# Nanobody variants against a Bro-N domain protein

The target was a Bro-N domain-containing protein from Pseudomonadota.

Target sequence: MATDLIPFSFDSLAVRTFADDAGEPWFCAKDVCDVLGYVNDSDAIKKHCRTKGVAKRDSPTSSGVQALSFINEGNLYRLIIKSRKPEAERFESWVCDESG

Starting nanobody (both chains are numbered sequentially): EVQLVESGGGLVQPGGSLRLSCAASGVTHSNFDVGWFRQAPGKGREFVATHSVVGSSYRTNYADSVKGRFTISRDNAGNSVYLQMNSLRAEDTAVYYCLFDDDRASPDEDDDLYWGQGTQVTVSS

Structure prediction before any mutation:
């Protein structure tokens, strides 16, 4: 269970992915950031991700082949936990809730 | 070594309530981002609720499907996280996992993403 590698579902949005030689999934950082509401994927990576879970890979884009950043599953969870949902971007909670 | 133990799951009827707890041991500070995720049979792991450090403030987020029914909270002194689940529905049936990520860790440190083993929530009439 602690080694579960099932990625999160992204409903209507495609996230470019690849599997490395060990079969582990890697996710296009820009696509993940677009889904999660991060404006700048490079900034999000610097702020929230672990370096060992970031890789560059030449990838086809509409502007030709470019080196895109990919993140591993652990870094995907880090971006999810720090993200704003699209409707949540209009609301911000300052309060740290407690219940006993 | 940080370890997380979830509790509070069980069988409940639709419309009922449960309170999940996630107790962290081995923690030396309270600067952790926290979250609850869930996984239903045959589906991927889904975001439920998060309470994260953002600069000098905090942000709480909920998945649309649980907003207004679930409340995440934490007790920093006890390093515990809670998920109060009200108005439960059959589609809330899943194994629920808590997650801690060290907000103070540098980018080049080894992995410090911590998961609990999960607690089963079953909503059935």
């Amino acid at each position: 269970m602690a080694t579960d590698l099932i990625p999160f579902s992204f409903d209507s949005l495609a996230v470019r992915t690849f599997a490395d030689d060990a079969g582990e999934p890697w996710f296009c950082a820009k696509d993940v950031c677009d889904v999660l509401g991060y404006v700048n994927d490079s900034d999000a990576i610097k702020k929230h991700c672990r370096t060992k879970g970031v890789a560059k890979r030449d990838s086809p884009t509409s502007s030709g082949v470019q080196a895109l950043s990919f993140i591993n599953e652990g870094n995907l969870y880090r971006l999810i936990i720090k993200s704003r949902k699209p409707e949540a971007e209009r609301f911000e909670s300052w309060v740290c809730d407690e219940s006993g | 070594e940080v370890q997380l133990v979830e509790s509070g799951g069980g069988l409940v009827q639709p419309g009922g309530s449960l309170r999940l707890s996630c107790a962290a041991s081995g923690v030396t500070h309270s600067n952790f981002d926290v979250g609850w995720f869930r996984q239903a049979p045959g589906k991927g792991r889904e975001f439920v609720a998060t309470h994260s450090v953002v600069g000098s403030s905090y942000r709480t987020n909920y998945a649309d499907s649980v907003k207004g029914r679930f409340t995440i909270s934490r007790d920093n002194a006890g390093n515990s996280v809670y998920l109060q689940m009200n108005s439960l529905r059959a589609e809330d049936t899943a194994v629920y996992y808590c997650l801690f990520d060290d907000d103070r860790a540098s980018p080049d440190e080894d992995d410090d993403l911590y998961w609990g083993q999960g607690t089963q929530v079953t909503v059935s009439s």

All structures were computed, and the effect of each replacement was inferred from those predictions rather than measured.

## D101S and L113E

In the binder's CDR3, D101 formed salt bridges with target R50 and R78, while L113 lay against target G74, Y77 and R78. The predicted binding call for D101S with L113E was a large loss relative to the starting design. The complex could not be modelled reliably, so neither replacement could be singled out.

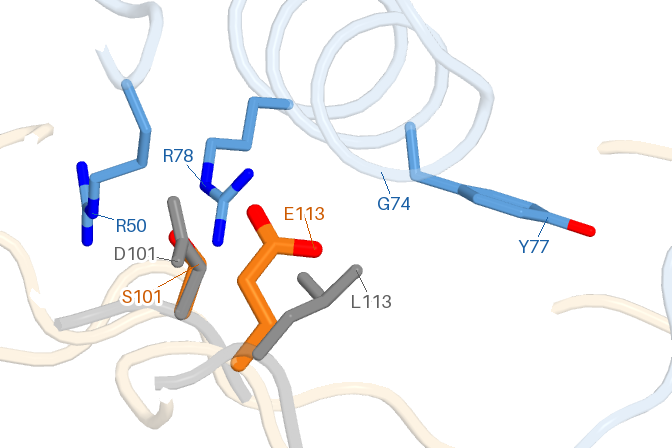
D101S and L113E, overlaid on the earlier pose near target R50, G74, Y77 and R78, with old side chains gray, new ones orange and target residues blue. Throughout, dashed lines are the polar contacts of just the one model drawn; some don't hold up in repeat predictions, and the text doesn't count them.

## R59Q

Binder R59, in CDR2, hydrogen-bonded to the backbone of target K82 and rested against the similarly charged target R84. With R59Q introduced, binding was predicted to stay about the same. The binder repositioned, and glutamine bonded to the target S83 backbone while still touching R84. Relief of repulsion may have offset the lost K82 bond.

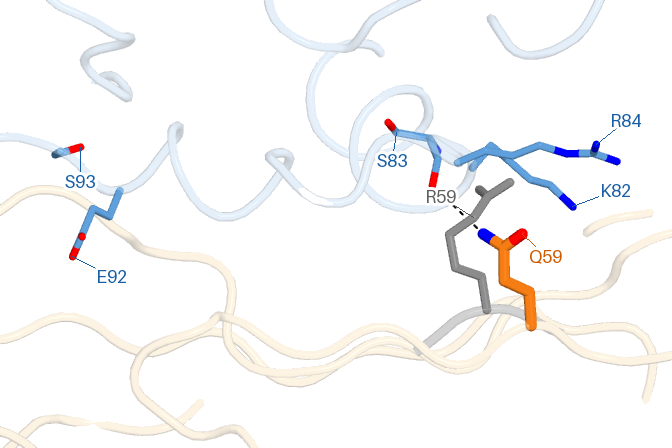
R59Q near target K82, S83 and R84.

## D101I and E109D

Binder D101 paired with target R50 and R78, whereas E109, also in CDR3, only grazed R50. The variant carrying D101I and E109D was predicted to bind more tightly and became the running best. In an altered pose, I101 lay against target R78 and I81, and binder D109 and S106 made backbone hydrogen bonds to R50. Nonpolar contact may have outweighed the lost salt bridges, although neither replacement was tested alone.

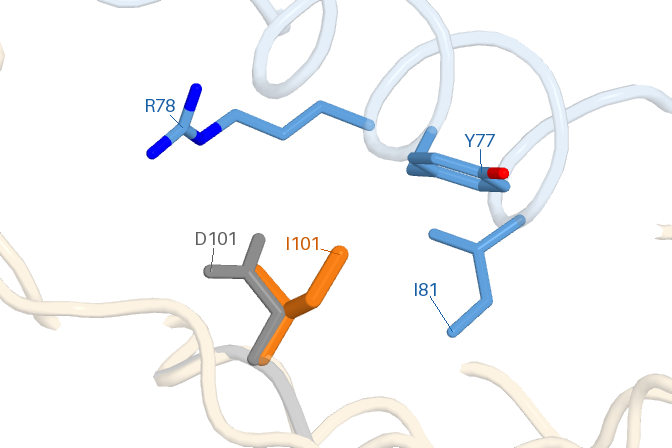
D101I with target Y77, R78 and I81, the old binder overlaid on the new pose.

## T50N and D109Y

Binder T50, in CDR2, touched target I81, and D109 made a backbone hydrogen bond to target R50. Under T50N and D109Y, predicted affinity did not move appreciably, and the pair was not kept. N50 added a hydrogen bond to the I81 backbone and Y109 retained the R50 bond, but binder L99 lost contact with I81. These effects may have cancelled.

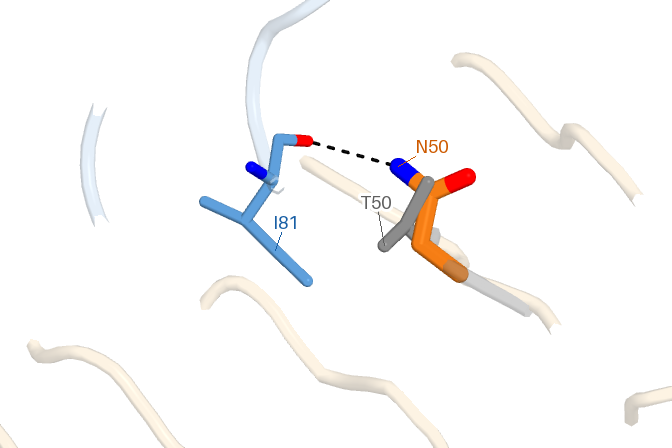
T50N beside target I81.

## V53Y and D108E

Binder V53, in CDR2, made a backbone hydrogen bond to target K82, and CDR3 residue D108 brushed target T51. The modelling suggested that the variant with V53Y and D108E might well bind as tightly as the running best, which remained in place. Both contacts survived a change of pose, and the larger side chains apparently found nothing more to engage.

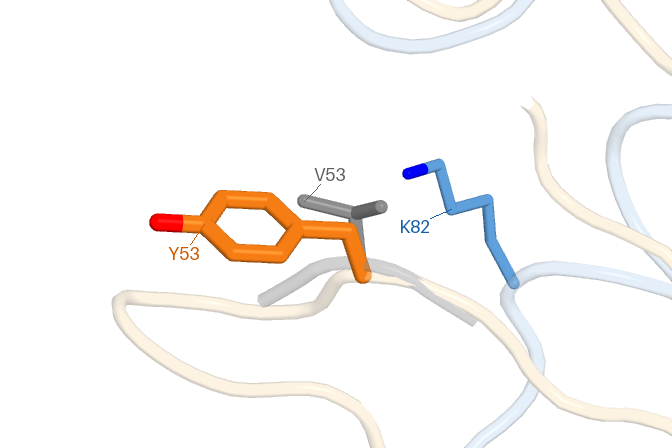
V53Y beside target K82.

## D33F

Binder D33, in CDR1, lay against target I81 and K82 and formed a salt bridge with the lysine. The computed verdict on D33F was greatly reduced binding. Phenylalanine touched both residues but could not pair with the charge, and the hydrogen bonds from binder V53 and R59 to K82 also disappeared. The small acid probably held K82 in place for its neighbors.

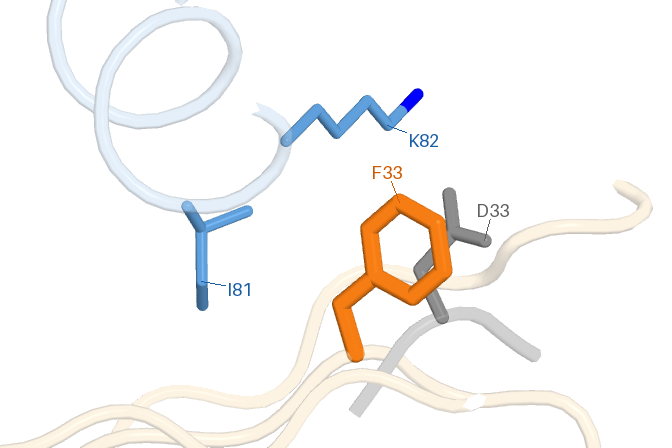
D33F with target I81 and K82.

## G35M and D112Y

Binder G35, in CDR1, lightly touched target I81, while CDR3 residue D112 formed salt bridges with target R50 and R78. For G35M with D112Y, the predicted call was a large loss. No dependable binding arrangement emerged. Crowding near I81 and removal of the acid were both plausible causes.

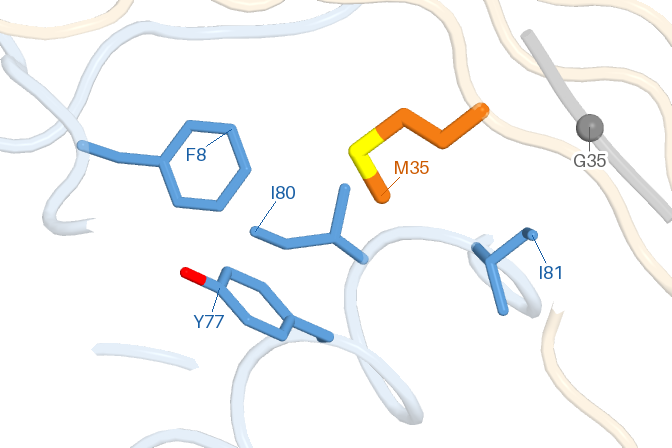
G35M near target F8, Y77, I80 and I81.

## D103E

Binder D103, in CDR3, also formed a salt bridge with target K82. Introducing D103E was predicted to weaken binding. Glutamate kept the bridge, so the contacts did not explain the result, though the longer side chain may have been costlier to hold in position.

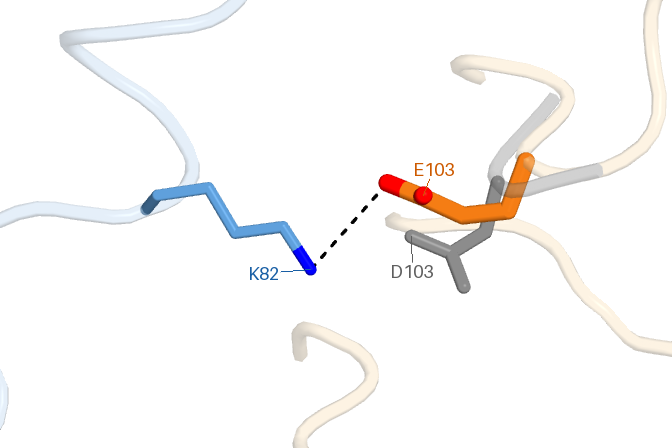
D103E with target K82, the old binder overlaid on the new pose.

## L113P

In the running best, binder L113 rested on target G74 and R78. The L113P variant was predicted to bind more tightly and was carried forward. Proline kept both contacts, binder D112 gained a backbone hydrogen bond to R78, and D102 replaced S106 as a backbone partner of target R50. Proline restricts backbone rotation and may have steadied CDR3 against these arginines.

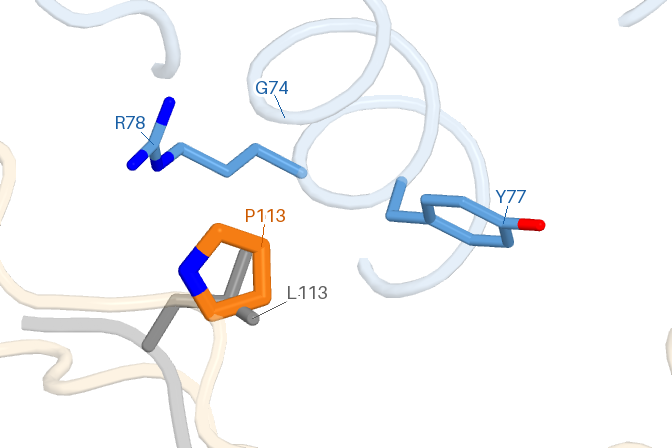
L113P with target G74, Y77 and R78.

## D109Y

Binder D109 still made its backbone hydrogen bond to target R50. Under D109Y alone, predicted affinity moved downward. Tyrosine made only marginal contact with R50, and binder D112 lost its bonds to R50 and target R78, although D111 picked up an R50 salt bridge. Since Y109 had been tolerated alongside N50 before P113 was introduced, its cost seemed to depend on the surrounding sequence.

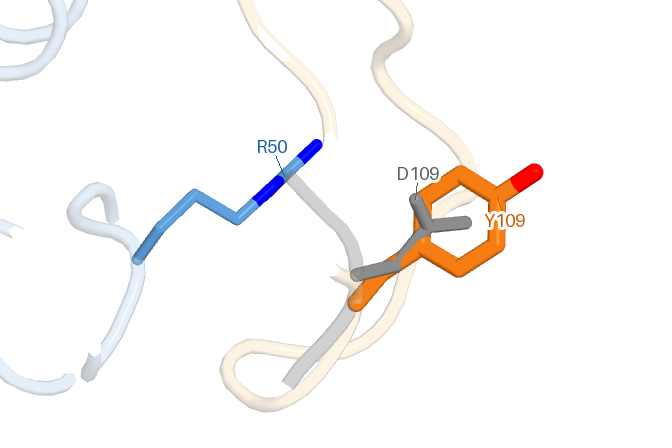
D109Y beside target R50.

## D110G

Binder D110, in CDR3, made only slight contact with target R50, K52 and R78. Taken alone, D110G was predicted to bind less tightly than the running best. Glycine no longer reached R78, and binder D109 lost its bond to R50. Added flexibility, or less negative charge beside this basic patch, could have been responsible.

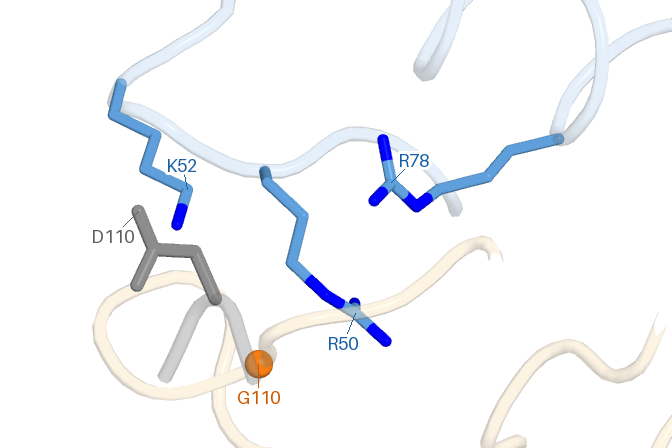
D110G near target R50, K52 and R78.

## T50N and R59Y

Binder T50 touched target I81, and R59 bonded to the target K82 backbone close to positively charged R84. The computed verdict on T50N with R59Y was improved binding, making this the running best. N50 bonded to the I81 backbone, while Y59 kept the K82 bond and lay against K82 and R84. As the binder resettled, its F37 reached I81 and its L99 reached target Y77. Tyrosine plausibly suited the site by offering a hydrogen bond and a broad ring without repulsion, but its contribution was not separated from that of N50.

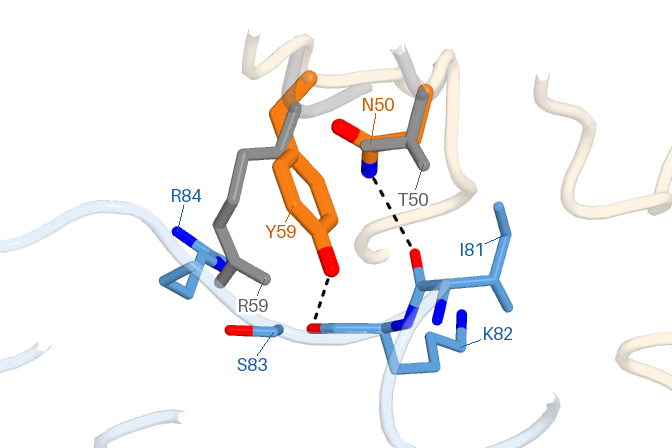
R59Y and T50N with target I81, K82, S83 and R84, the old binder overlaid on the new pose.

## L99Y and D109E

Binder L99, at the base of CDR3, contacted target Y77 and I81, and D109 bonded to target R50. The predicted call for L99Y with D109E was a large loss. The variant could not be placed on the target with confidence. Tyrosine may have been too bulky for the leucine's site, but this pair alone could not establish that.

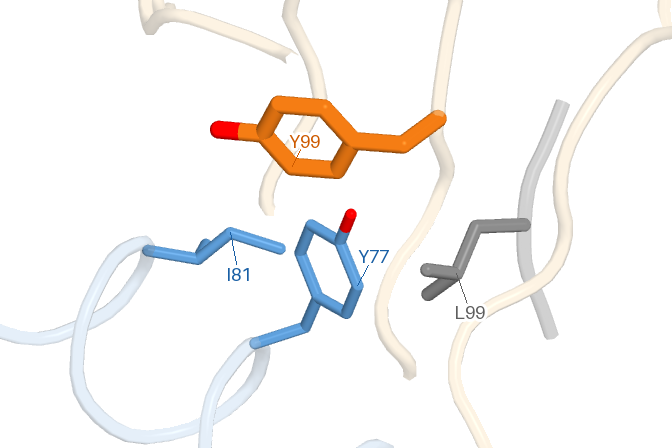
L99Y near target Y77 and I81.

## L99H

Binder L99 presented a nonpolar side chain to target Y77 and I81. With L99H introduced, binding was predicted to weaken sharply. Histidine touched only I81, the binder moved, and its S52 and V53 lost their hydrogen bonds to target I81 and K82. A polar ring probably fitted this hydrophobic surface poorly.

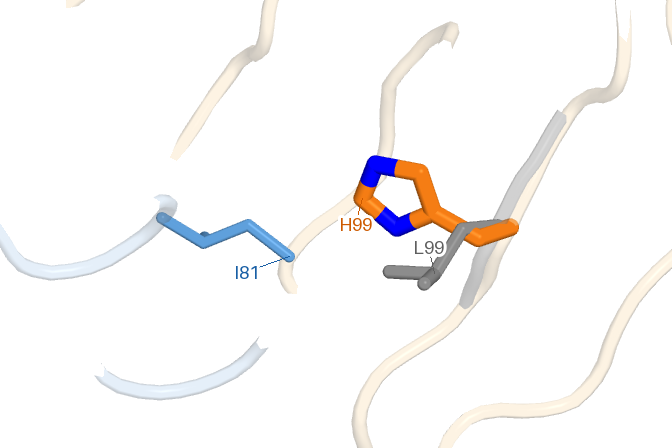
L99H with target I81, the old binder overlaid on the new pose.

## D33Y and D109S

Binder D33 paired with target K82, and D109 made a backbone bond to target R50. The variant carrying D33Y and D109S was predicted to bind far more loosely than the running best. S109 kept the R50 bond, but in the altered pose the salt bridge was gone, and binder V53 and Y59 lost contacts with K82. The resemblance to D33F pointed to position 33 as the likelier cause.

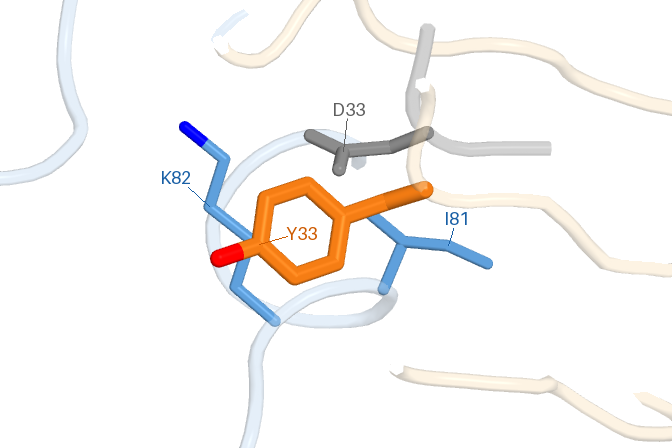
D33Y with target I81 and K82.

## D109E

This replacement restored the starting glutamate at binder position 109, where aspartate made a backbone bond to target R50. Under D109E, predicted affinity fell. The binder shifted, E109 only grazed R50, and binder D111 took over the R50 salt bridge from D112. With charge unchanged, the shorter side chain apparently supported a better loop arrangement. The loss was smaller than with L99Y added, which implicated that tyrosine as well.

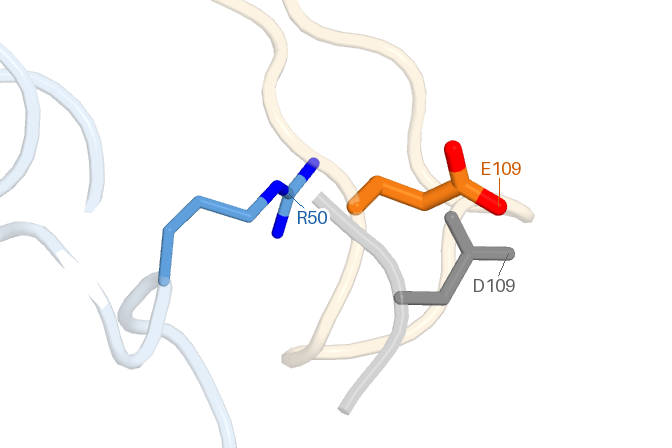
D109E beside target R50.

## V34L and P107E

Binder V34, in CDR1, scarcely contacted target I81, whereas the backbone of CDR3 residue P107 hydrogen-bonded to target T51. The variant with V34L and P107E was expected to bind much less tightly than the running best. L34 remained peripheral, but in a changed pose E107 only brushed T51, and binder D108 and D109 lost their bonds to T51 and target R50. Proline had probably shaped this turn, although an effect of V34L could not be excluded.

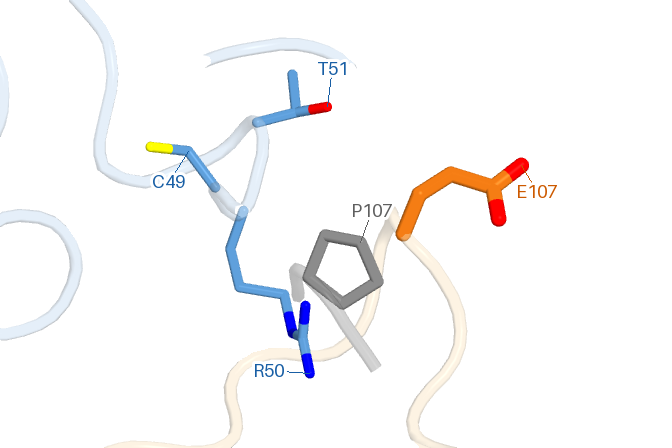
P107E near target C49, R50 and T51.

## V34I and D112W

Binder V34 lay at the edge of target I81, while D112 formed salt bridges with target R50 and R78 and a backbone bond to R78. The computed verdict on V34I with D112W was reduced binding. I34 added no contact, and the pose changed, with W112 lying against target N72 and G74. New salt bridges from binder D110 to target K52 and from D111 to R50 apparently did not compensate. Losing the acid was the likelier cause, though it was not isolated.

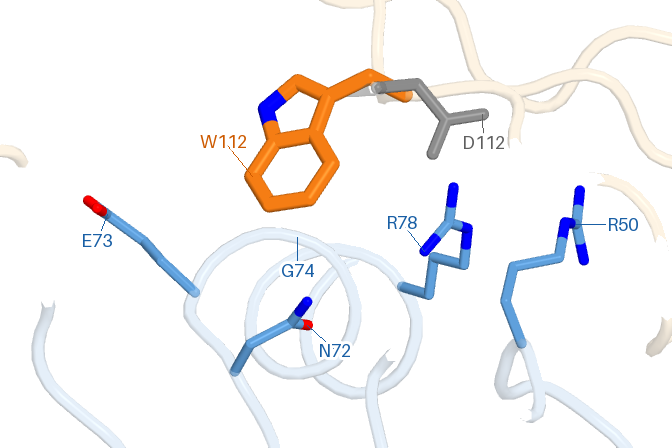
D112W near target R50, N72, G74 and R78.

## The final design

The best design overall carried T50N, R59Y, D101I, E109D and L113P. It was predicted to bind far better than the starting nanobody, with moderate confidence in the modelled interface.

Final sequence: EVQLVESGGGLVQPGGSLRLSCAASGVTHSNFDVGWFRQAPGKGREFVANHSVVGSSYYTNYADSVKGRFTISRDNAGNSVYLQMNSLRAEDTAVYYCLFIDDRASPDDDDDPYWGQGTQVTVSS

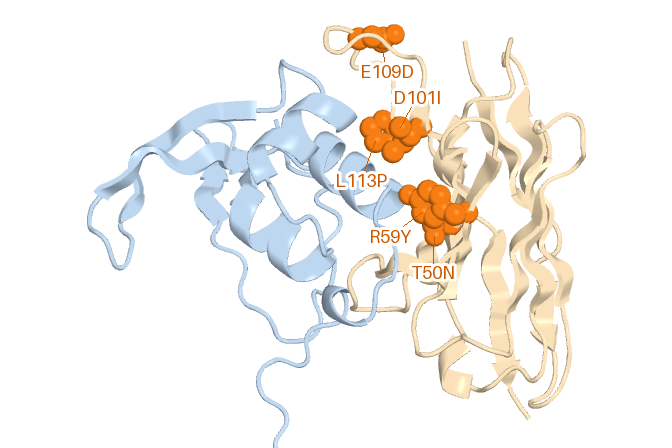
The final complex, with the target pale blue, the binder pale orange and the side chains that differ from the start as orange spheres.

## What the predictions favored

The predictions favored nonpolar cover for the target helix bearing Y77, I80 and I81, supplied by binder F37, F47, L99, I101 and W115. Leucine suited position 99 better than the rings tried there.

Around target K82, they favored short acids at binder positions 33 and 103. CDR2 residues N50, S52, V53 and Y59 added hydrogen bonds along target I81 and K82, with the neutral ring of Y59 lying against R84.

Facing target R50, T51 and R78, they favored an acidic, probably constrained CDR3, with aspartates at 109, 110 and 112 and prolines at 107 and 113. Not every salt bridge was needed, since the variant that gave up D101 for isoleucine improved in prediction.

The replacements to avoid, by these predictions, were aromatics at binder position 33, tyrosine or histidine at 99, glutamate at 103 or 109, and glycine at 110. Tyrosine at 109 was disfavored in the P113 background, and bulk at 35, aromatics at 112 and loss of P107 were suspect on the evidence of paired replacements only.